User: The target is a carrier domain-containing protein from Parachlamydiaceae.

Target sequence: MPSSQSIELVIQTIQEVTQEQQKAFTPLKADTRILTDTSLDSLDLAIVVVKLEEKSGKDPFKNGFIPFSTIEELATLYDN

Starting nanobody binder, numbered sequentially along the chain: EVQLVESGGGLVQPGGSLRLSCTTSTSSSSIFHMGWYRQAPGKQRELVASIFGGGTTEYADSMKGRFTISRDNARNTVFLEMNNLTTEDTAVYYCNAIIIFPRRRVEEYWGQGTQVTVSS

Model: All structures and effects described here come from computational prediction, not measurement.

User: Binder F32, in CDR1, rests against target L45, A46, V49 and F65. Is the F32L mutant predicted to bind more or less avidly than the starting design?

Model: Less avidly, so the start remains the running best. The mutant cannot be placed reliably on the target, which leaves its contacts unknown. Leucine may be too small to cover this hydrophobic patch.

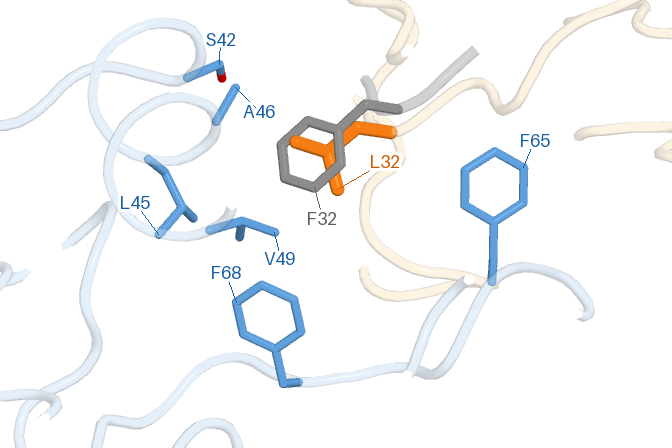
F32L, with the old side chain in gray, the new one in orange, and target residues including L45, A46, V49 and F65 in blue. Only one of the repeated predictions is pictured each time, with dashes for its possible hydrogen bonds; a bond that most other predictions lack is treated as absent in the text.

User: Binder F52, in CDR2, touches target L35, L45 and F65. True or false: the F52L mutant is predicted to bind less tightly than the running best.

Model: False; it is predicted to bind far more tightly and becomes the running best. L52 sits against target L35 and F68. Binder T56 gains a hydrogen bond to the F68 backbone, while binder E108 loses contact with target L43. A compact aliphatic side chain probably lets CDR2 settle better than a ring does.

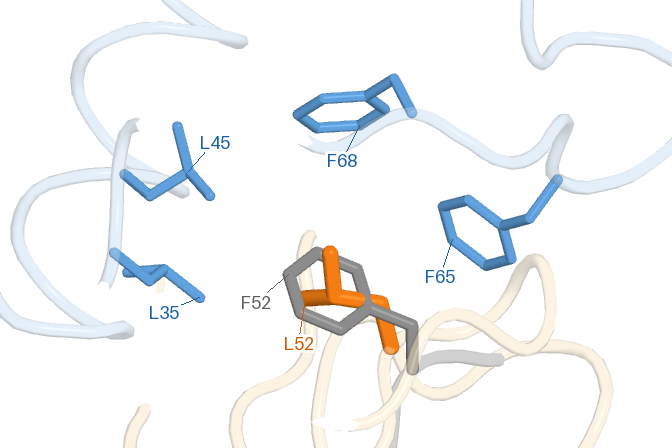
F52L with target L35, L45, F65 and F68.

User: Binder S29, in CDR1, only grazes target F65. After S29D, is binding more or less avid?

Model: Apparently neither; predicted binding looks about the same, and S29 stays. Aspartate also just brushes F65, so the position seems too peripheral for the added charge to matter.

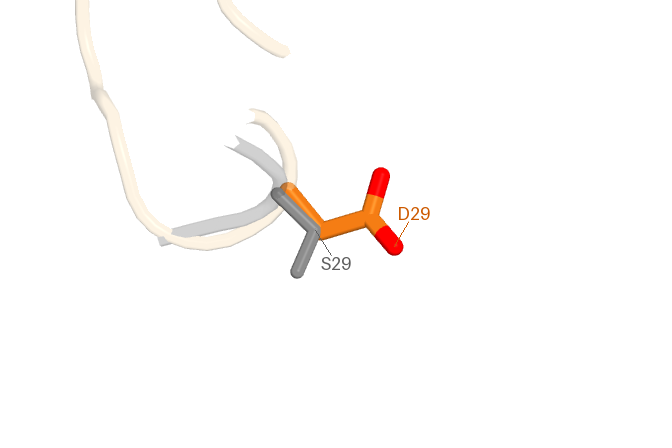
S29D, with no target residue near enough to be drawn.

User: Binder T56, in CDR2, hydrogen-bonds to the target's F68 backbone and lies against F68 and S69. I'm thinking about T56N. Worth it?

Model: Probably not; binding is predicted to fall sharply. N56 loses the hydrogen bond and keeps only a faint touch on target S69. Asparagine is polar too, but its longer amide probably cannot take the place of the hydroxyl.

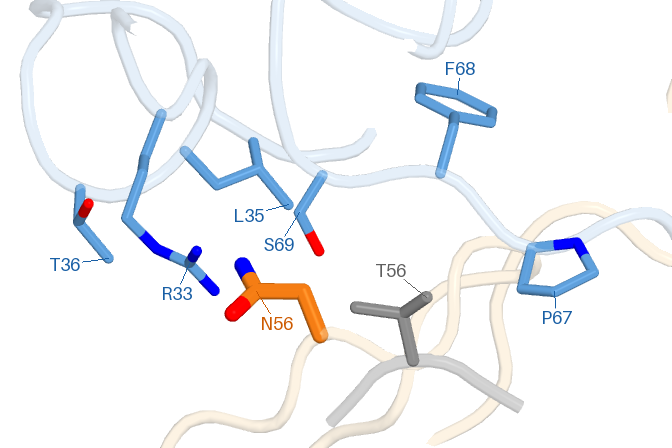
T56N with target residues including P67, F68 and S69.

User: Binder I98, in CDR3, contacts target S42 and L43. Predict the effect of I98T on complex formation.

Model: It is predicted to leave complex formation roughly unaffected, so I98 stays. T98 hydrogen-bonds to S42 and still touches L43. Binder E58 gains a hydrogen bond to target S69, and binder V106 reaches L43. These gains may merely offset the loss of hydrophobic bulk.

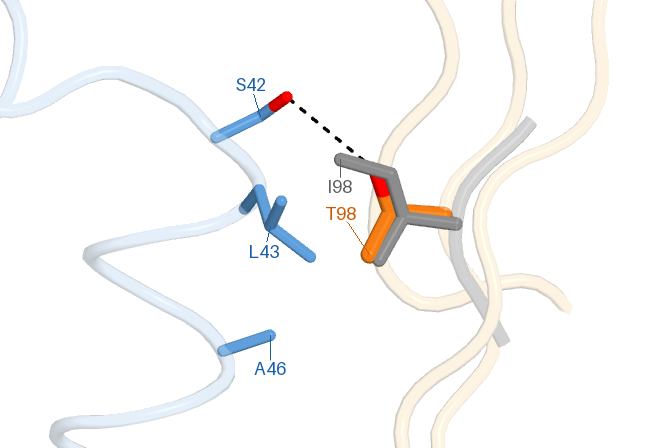
I98T with target S42, L43 and A46.

User: Binder S30, in CDR1, makes only glancing contact with target F65. Does the S30R mutant bind more or less avidly than the running best?

Model: More avidly, by prediction, and the running best is now F52L+S30R. R30 forms a salt bridge with target D59, hydrogen-bonds to the F61 backbone and lies along F65. Binder R104, V106 and E108 also gain contacts with target E53, V50 and L43, respectively. Arginine's length probably carries its charged tip to partners that serine cannot reach.

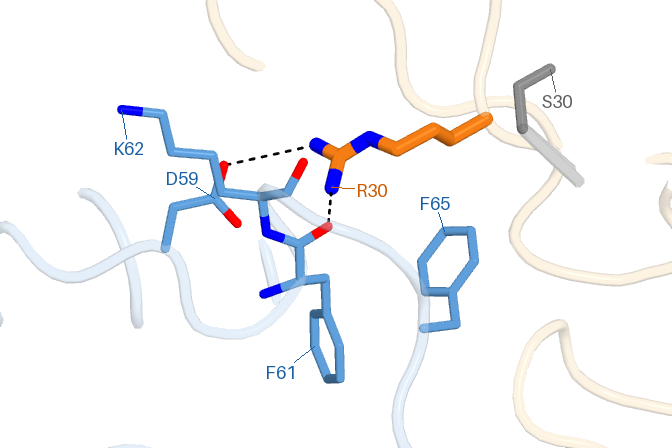
S30R with target D59, F61, K62 and F65.

User: Binder G53, in CDR2, scarcely meets target F65. True or false: the G53L mutant binds less tightly than the running best.

Model: True, it is predicted to bind far less tightly. L53 presses against target F61 and F65, but binder F32 loses target F65 and F68, and binder T56 no longer nestles against F68. The added bulk seems to make its own contacts at the expense of more useful ones.

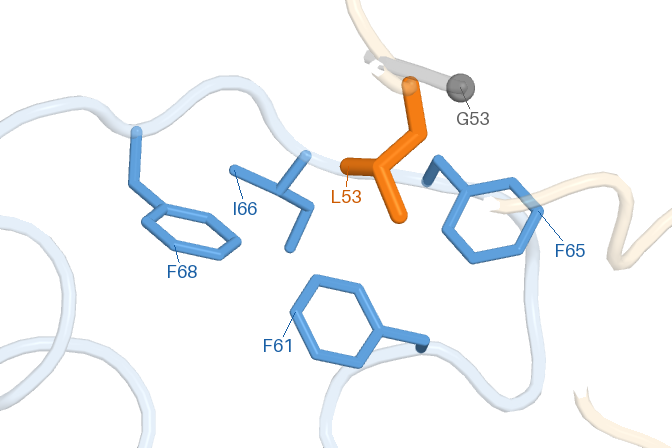
G53L with target F61, F65, I66 and F68.

User: Binder F32 now touches target F68 as well as L45, A46, V49 and F65. After F32L on this background, is binding more or less avid?

Model: Much less avid, the prediction suggests. L32 keeps only A46 and F65. Binder I100 picks up target V49, but binder R30 slips off F65. Leucine is hydrophobic yet apparently cannot span the patch as the broad aromatic ring does.

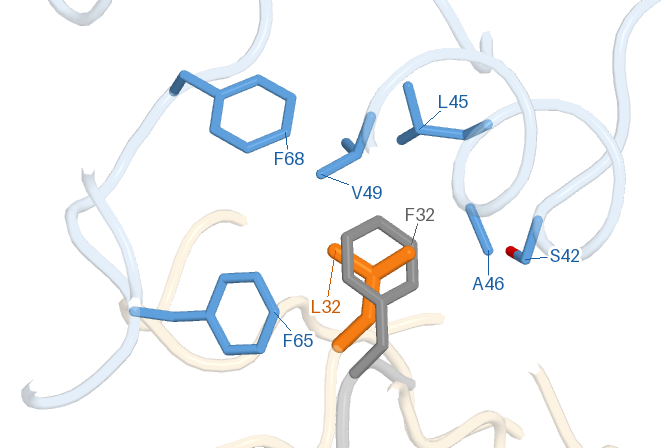
F32L with target residues including L45, A46, V49, F65 and F68.

User: I'm considering F32V, replacing the same ring on that hydrophobic patch. Is the swap worthwhile?

Model: Probably not; a large drop in binding is predicted. No dependable bound arrangement emerges, so contacts cannot explain the result. Valine is smaller still than leucine, which fits the idea that this site needs a large side chain.

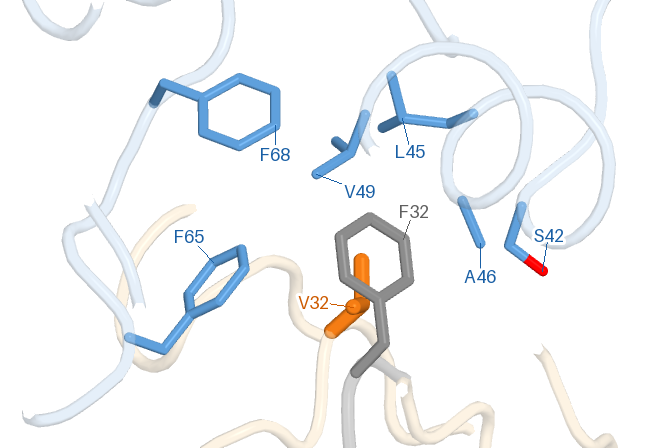
F32V with target residues including L45, A46, V49, F65 and F68.

User: Binder L52 sits against target L35 and F68. Predict how L52H affects complex formation.

Model: Complex formation is predicted to be strongly disfavoured. H52 keeps L35 but loses F68, and binder T56 loses both its hydrogen bond and its packing there. Binder R30 comes off target F65, although binder R104 gains a salt bridge to target E54. The T56 bond is absent with either histidine or phenylalanine at 52, suggesting that rings seat this loop poorly.

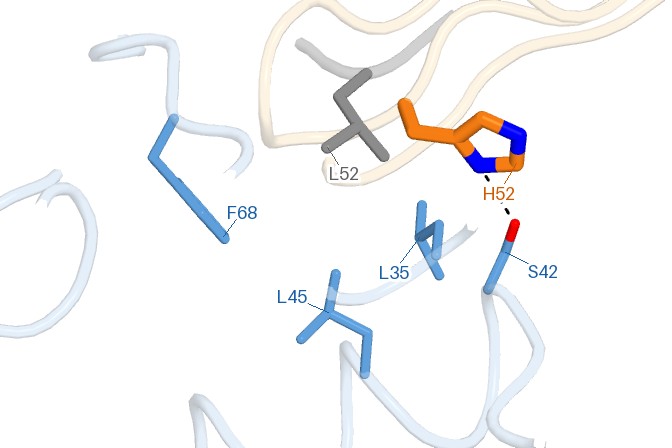
L52H with target L35, S42, L45 and F68.

User: Binder G54, in CDR2, lightly brushes target F65, I66 and P67. Would the G54S mutant bind more or less avidly than the running best?

Model: Far less avidly, according to the prediction. S54 rests on P67, but binder F32 loses target F68, and binder T56 loses its packing against target F68 and S69. Even a small side chain may crowd the loop or alter a backbone shape that glycine allows.

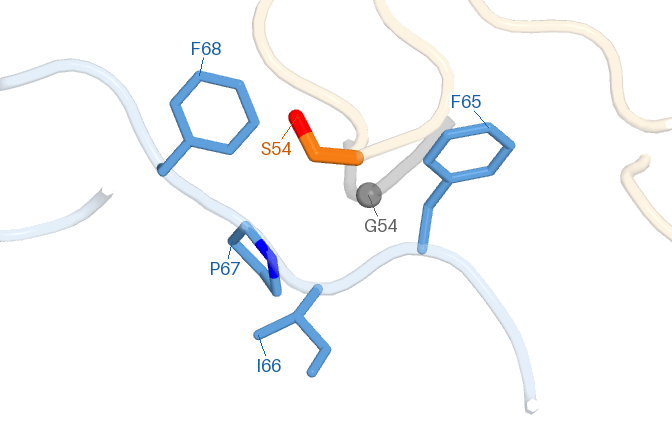
G54S with target F65, I66, P67 and F68.

User: G54H replaces that same glycine beside target F65, I66 and P67. True or false: this mutant binds less tightly than the running best.

Model: True; predicted binding is much weaker. H54 only skims F65. Binder L52 shifts from target L35 to F65, and binder R30 loses its contact with F65. The ring seems to displace the loop while adding little itself.

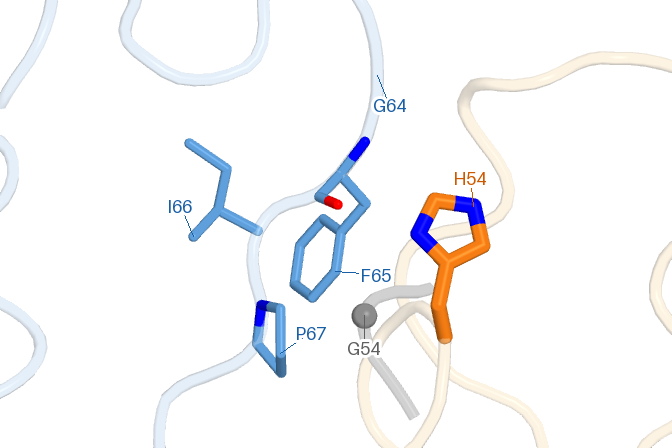
G54H with target G64, F65, I66 and P67.

User: And after G54D, at the same light contact with target F65, I66 and P67, is binding more or less avid?

Model: Far less avid, as modelled. The mutant's placement is too uncertain to read contacts from. Losing glycine may again be the problem, and a charge beside these nonpolar residues could add to the cost.

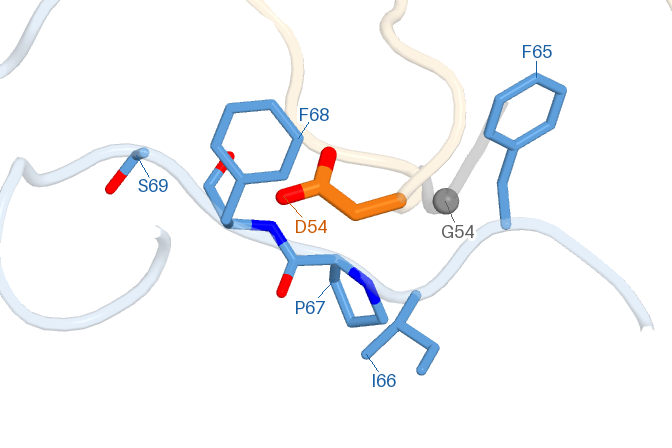
G54D laid onto the earlier design's pose, with target F65, I66, P67, F68 and S69.

User: Binder R30 pairs with target D59, hydrogen-bonds to the F61 backbone and lies along F65. I'm thinking about R30M. Worth it?

Model: Probably not; binding is expected to fall steeply. M30 makes neither polar interaction and hardly reaches F65. Binder T56, V106 and E108 also lose packing against target F68, V50 and L43, respectively. With serine also weaker in the predictions, arginine's advantage seems to need its charged, hydrogen-bonding tip as well as its length.

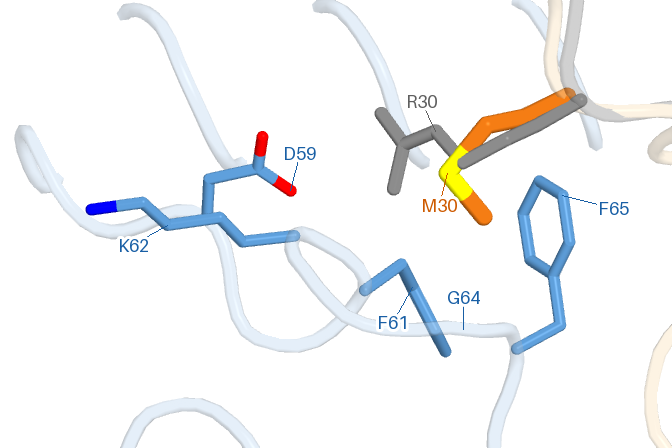
R30M with target residues including D59, F61 and F65.

User: Binder T56 bonds to the target's F68 backbone and fits against F68 and S69. Predict what T56S does to complex formation.

Model: Complex formation is predicted to be disfavoured. S56 keeps the hydrogen bond but loses the packing. Threonine's methyl group probably supplies that snug fit, which would explain why serine costs something and asparagine, lacking the bond too, costs more.

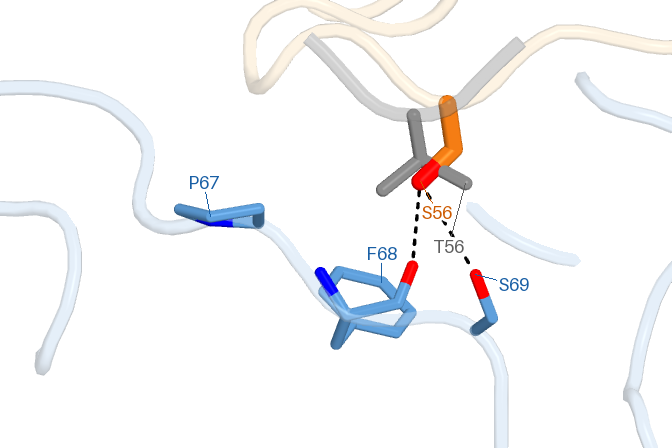
T56S with target P67, F68 and S69.

User: Binder R104, in CDR3, lies against target V50, E53 and E54, with a salt bridge to E53. Does the R104Y mutant bind more or less avidly than the running best?

Model: About equally avidly, by prediction, so R104 stays. Y104 still touches E53 and E54 but gives up V50 and the salt bridge. That charge pair may contribute little, or the ring's packing may make up for it.

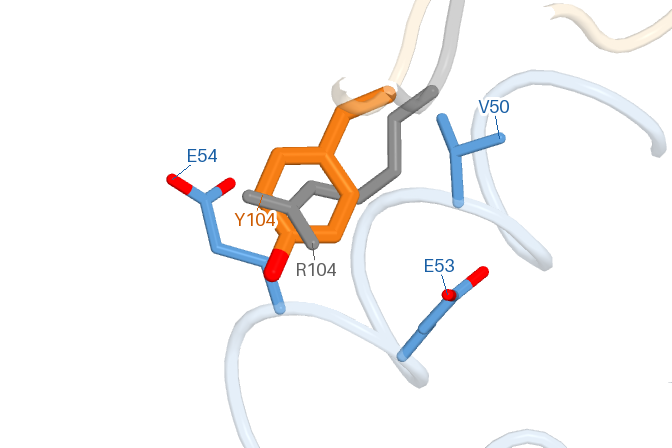
R104Y with target V50, E53 and E54.

User: Back to binder G54 and its faint contact with target F65, I66 and P67. True or false: the G54L mutant binds less tightly than the running best.

Model: True, its computed binding is far weaker. L54 merely grazes F65, binder L52 and E58 lose target L35, and binder T56 loses its packing on target F68. Small polar, aromatic, acidic and hydrophobic swaps all fare badly here, which points to a need for glycine's size or backbone freedom.

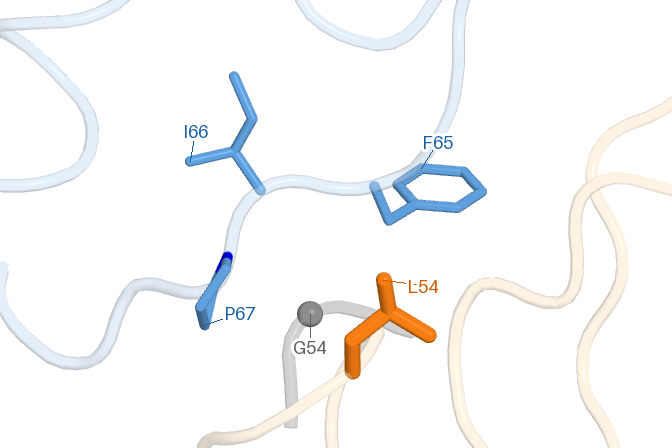
G54L with target F65, I66 and P67.

User: Which design is best overall?

Model: F52L+S30R, which is predicted to bind far better than the start and has a confidently modelled interface.

Its sequence is: EVQLVESGGGLVQPGGSLRLSCTTSTSSSRIFHMGWYRQAPGKQRELVASILGGGTTEYADSMKGRFTISRDNARNTVFLEMNNLTTEDTAVYYCNAIIIFPRRRVEEYWGQGTQVTVSS

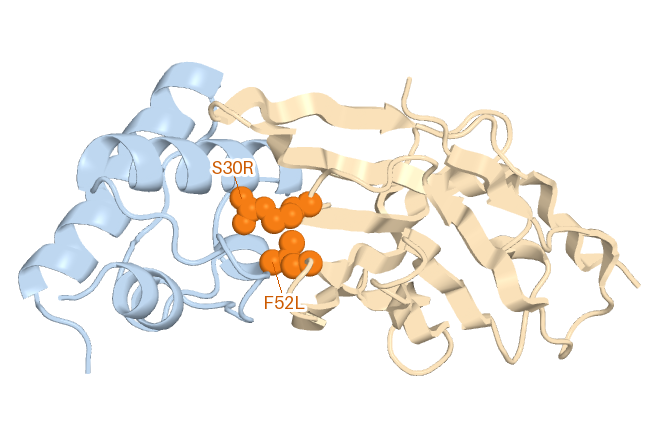
The whole final complex, with the target in pale blue, the binder in pale orange and the side chains changed by F52L+S30R as orange spheres.

User: What does this target want from a binder?

Model: The predictions favour a hydrophobic centre flanked by well-placed polar contacts. In CDR1, that means a broad aromatic F32 over target L45, A46, V49, F65 and F68, and a long, positive R30 reaching target D59 and the F61 backbone. In CDR2, they favour aliphatic L52 against target L35 and F68, and T56, which combines packing with a hydrogen bond to the F68 backbone.

CDR3 covers the helical target surface from S42 to E54 and looks more tolerant where tested, accepting threonine at binder position 98 or tyrosine at 104. Binder H33, E58, I100, V106 and E108 also touch the target, but no swap tests their importance.

The predictions argue against shrinking binder F32, putting a ring at 52, removing the charged tip of R30, replacing T56, or adding side chains at G53 and G54, though only leucine is tested at 53. A new contact is unlikely to help if it pulls F32 and T56 away from target F68.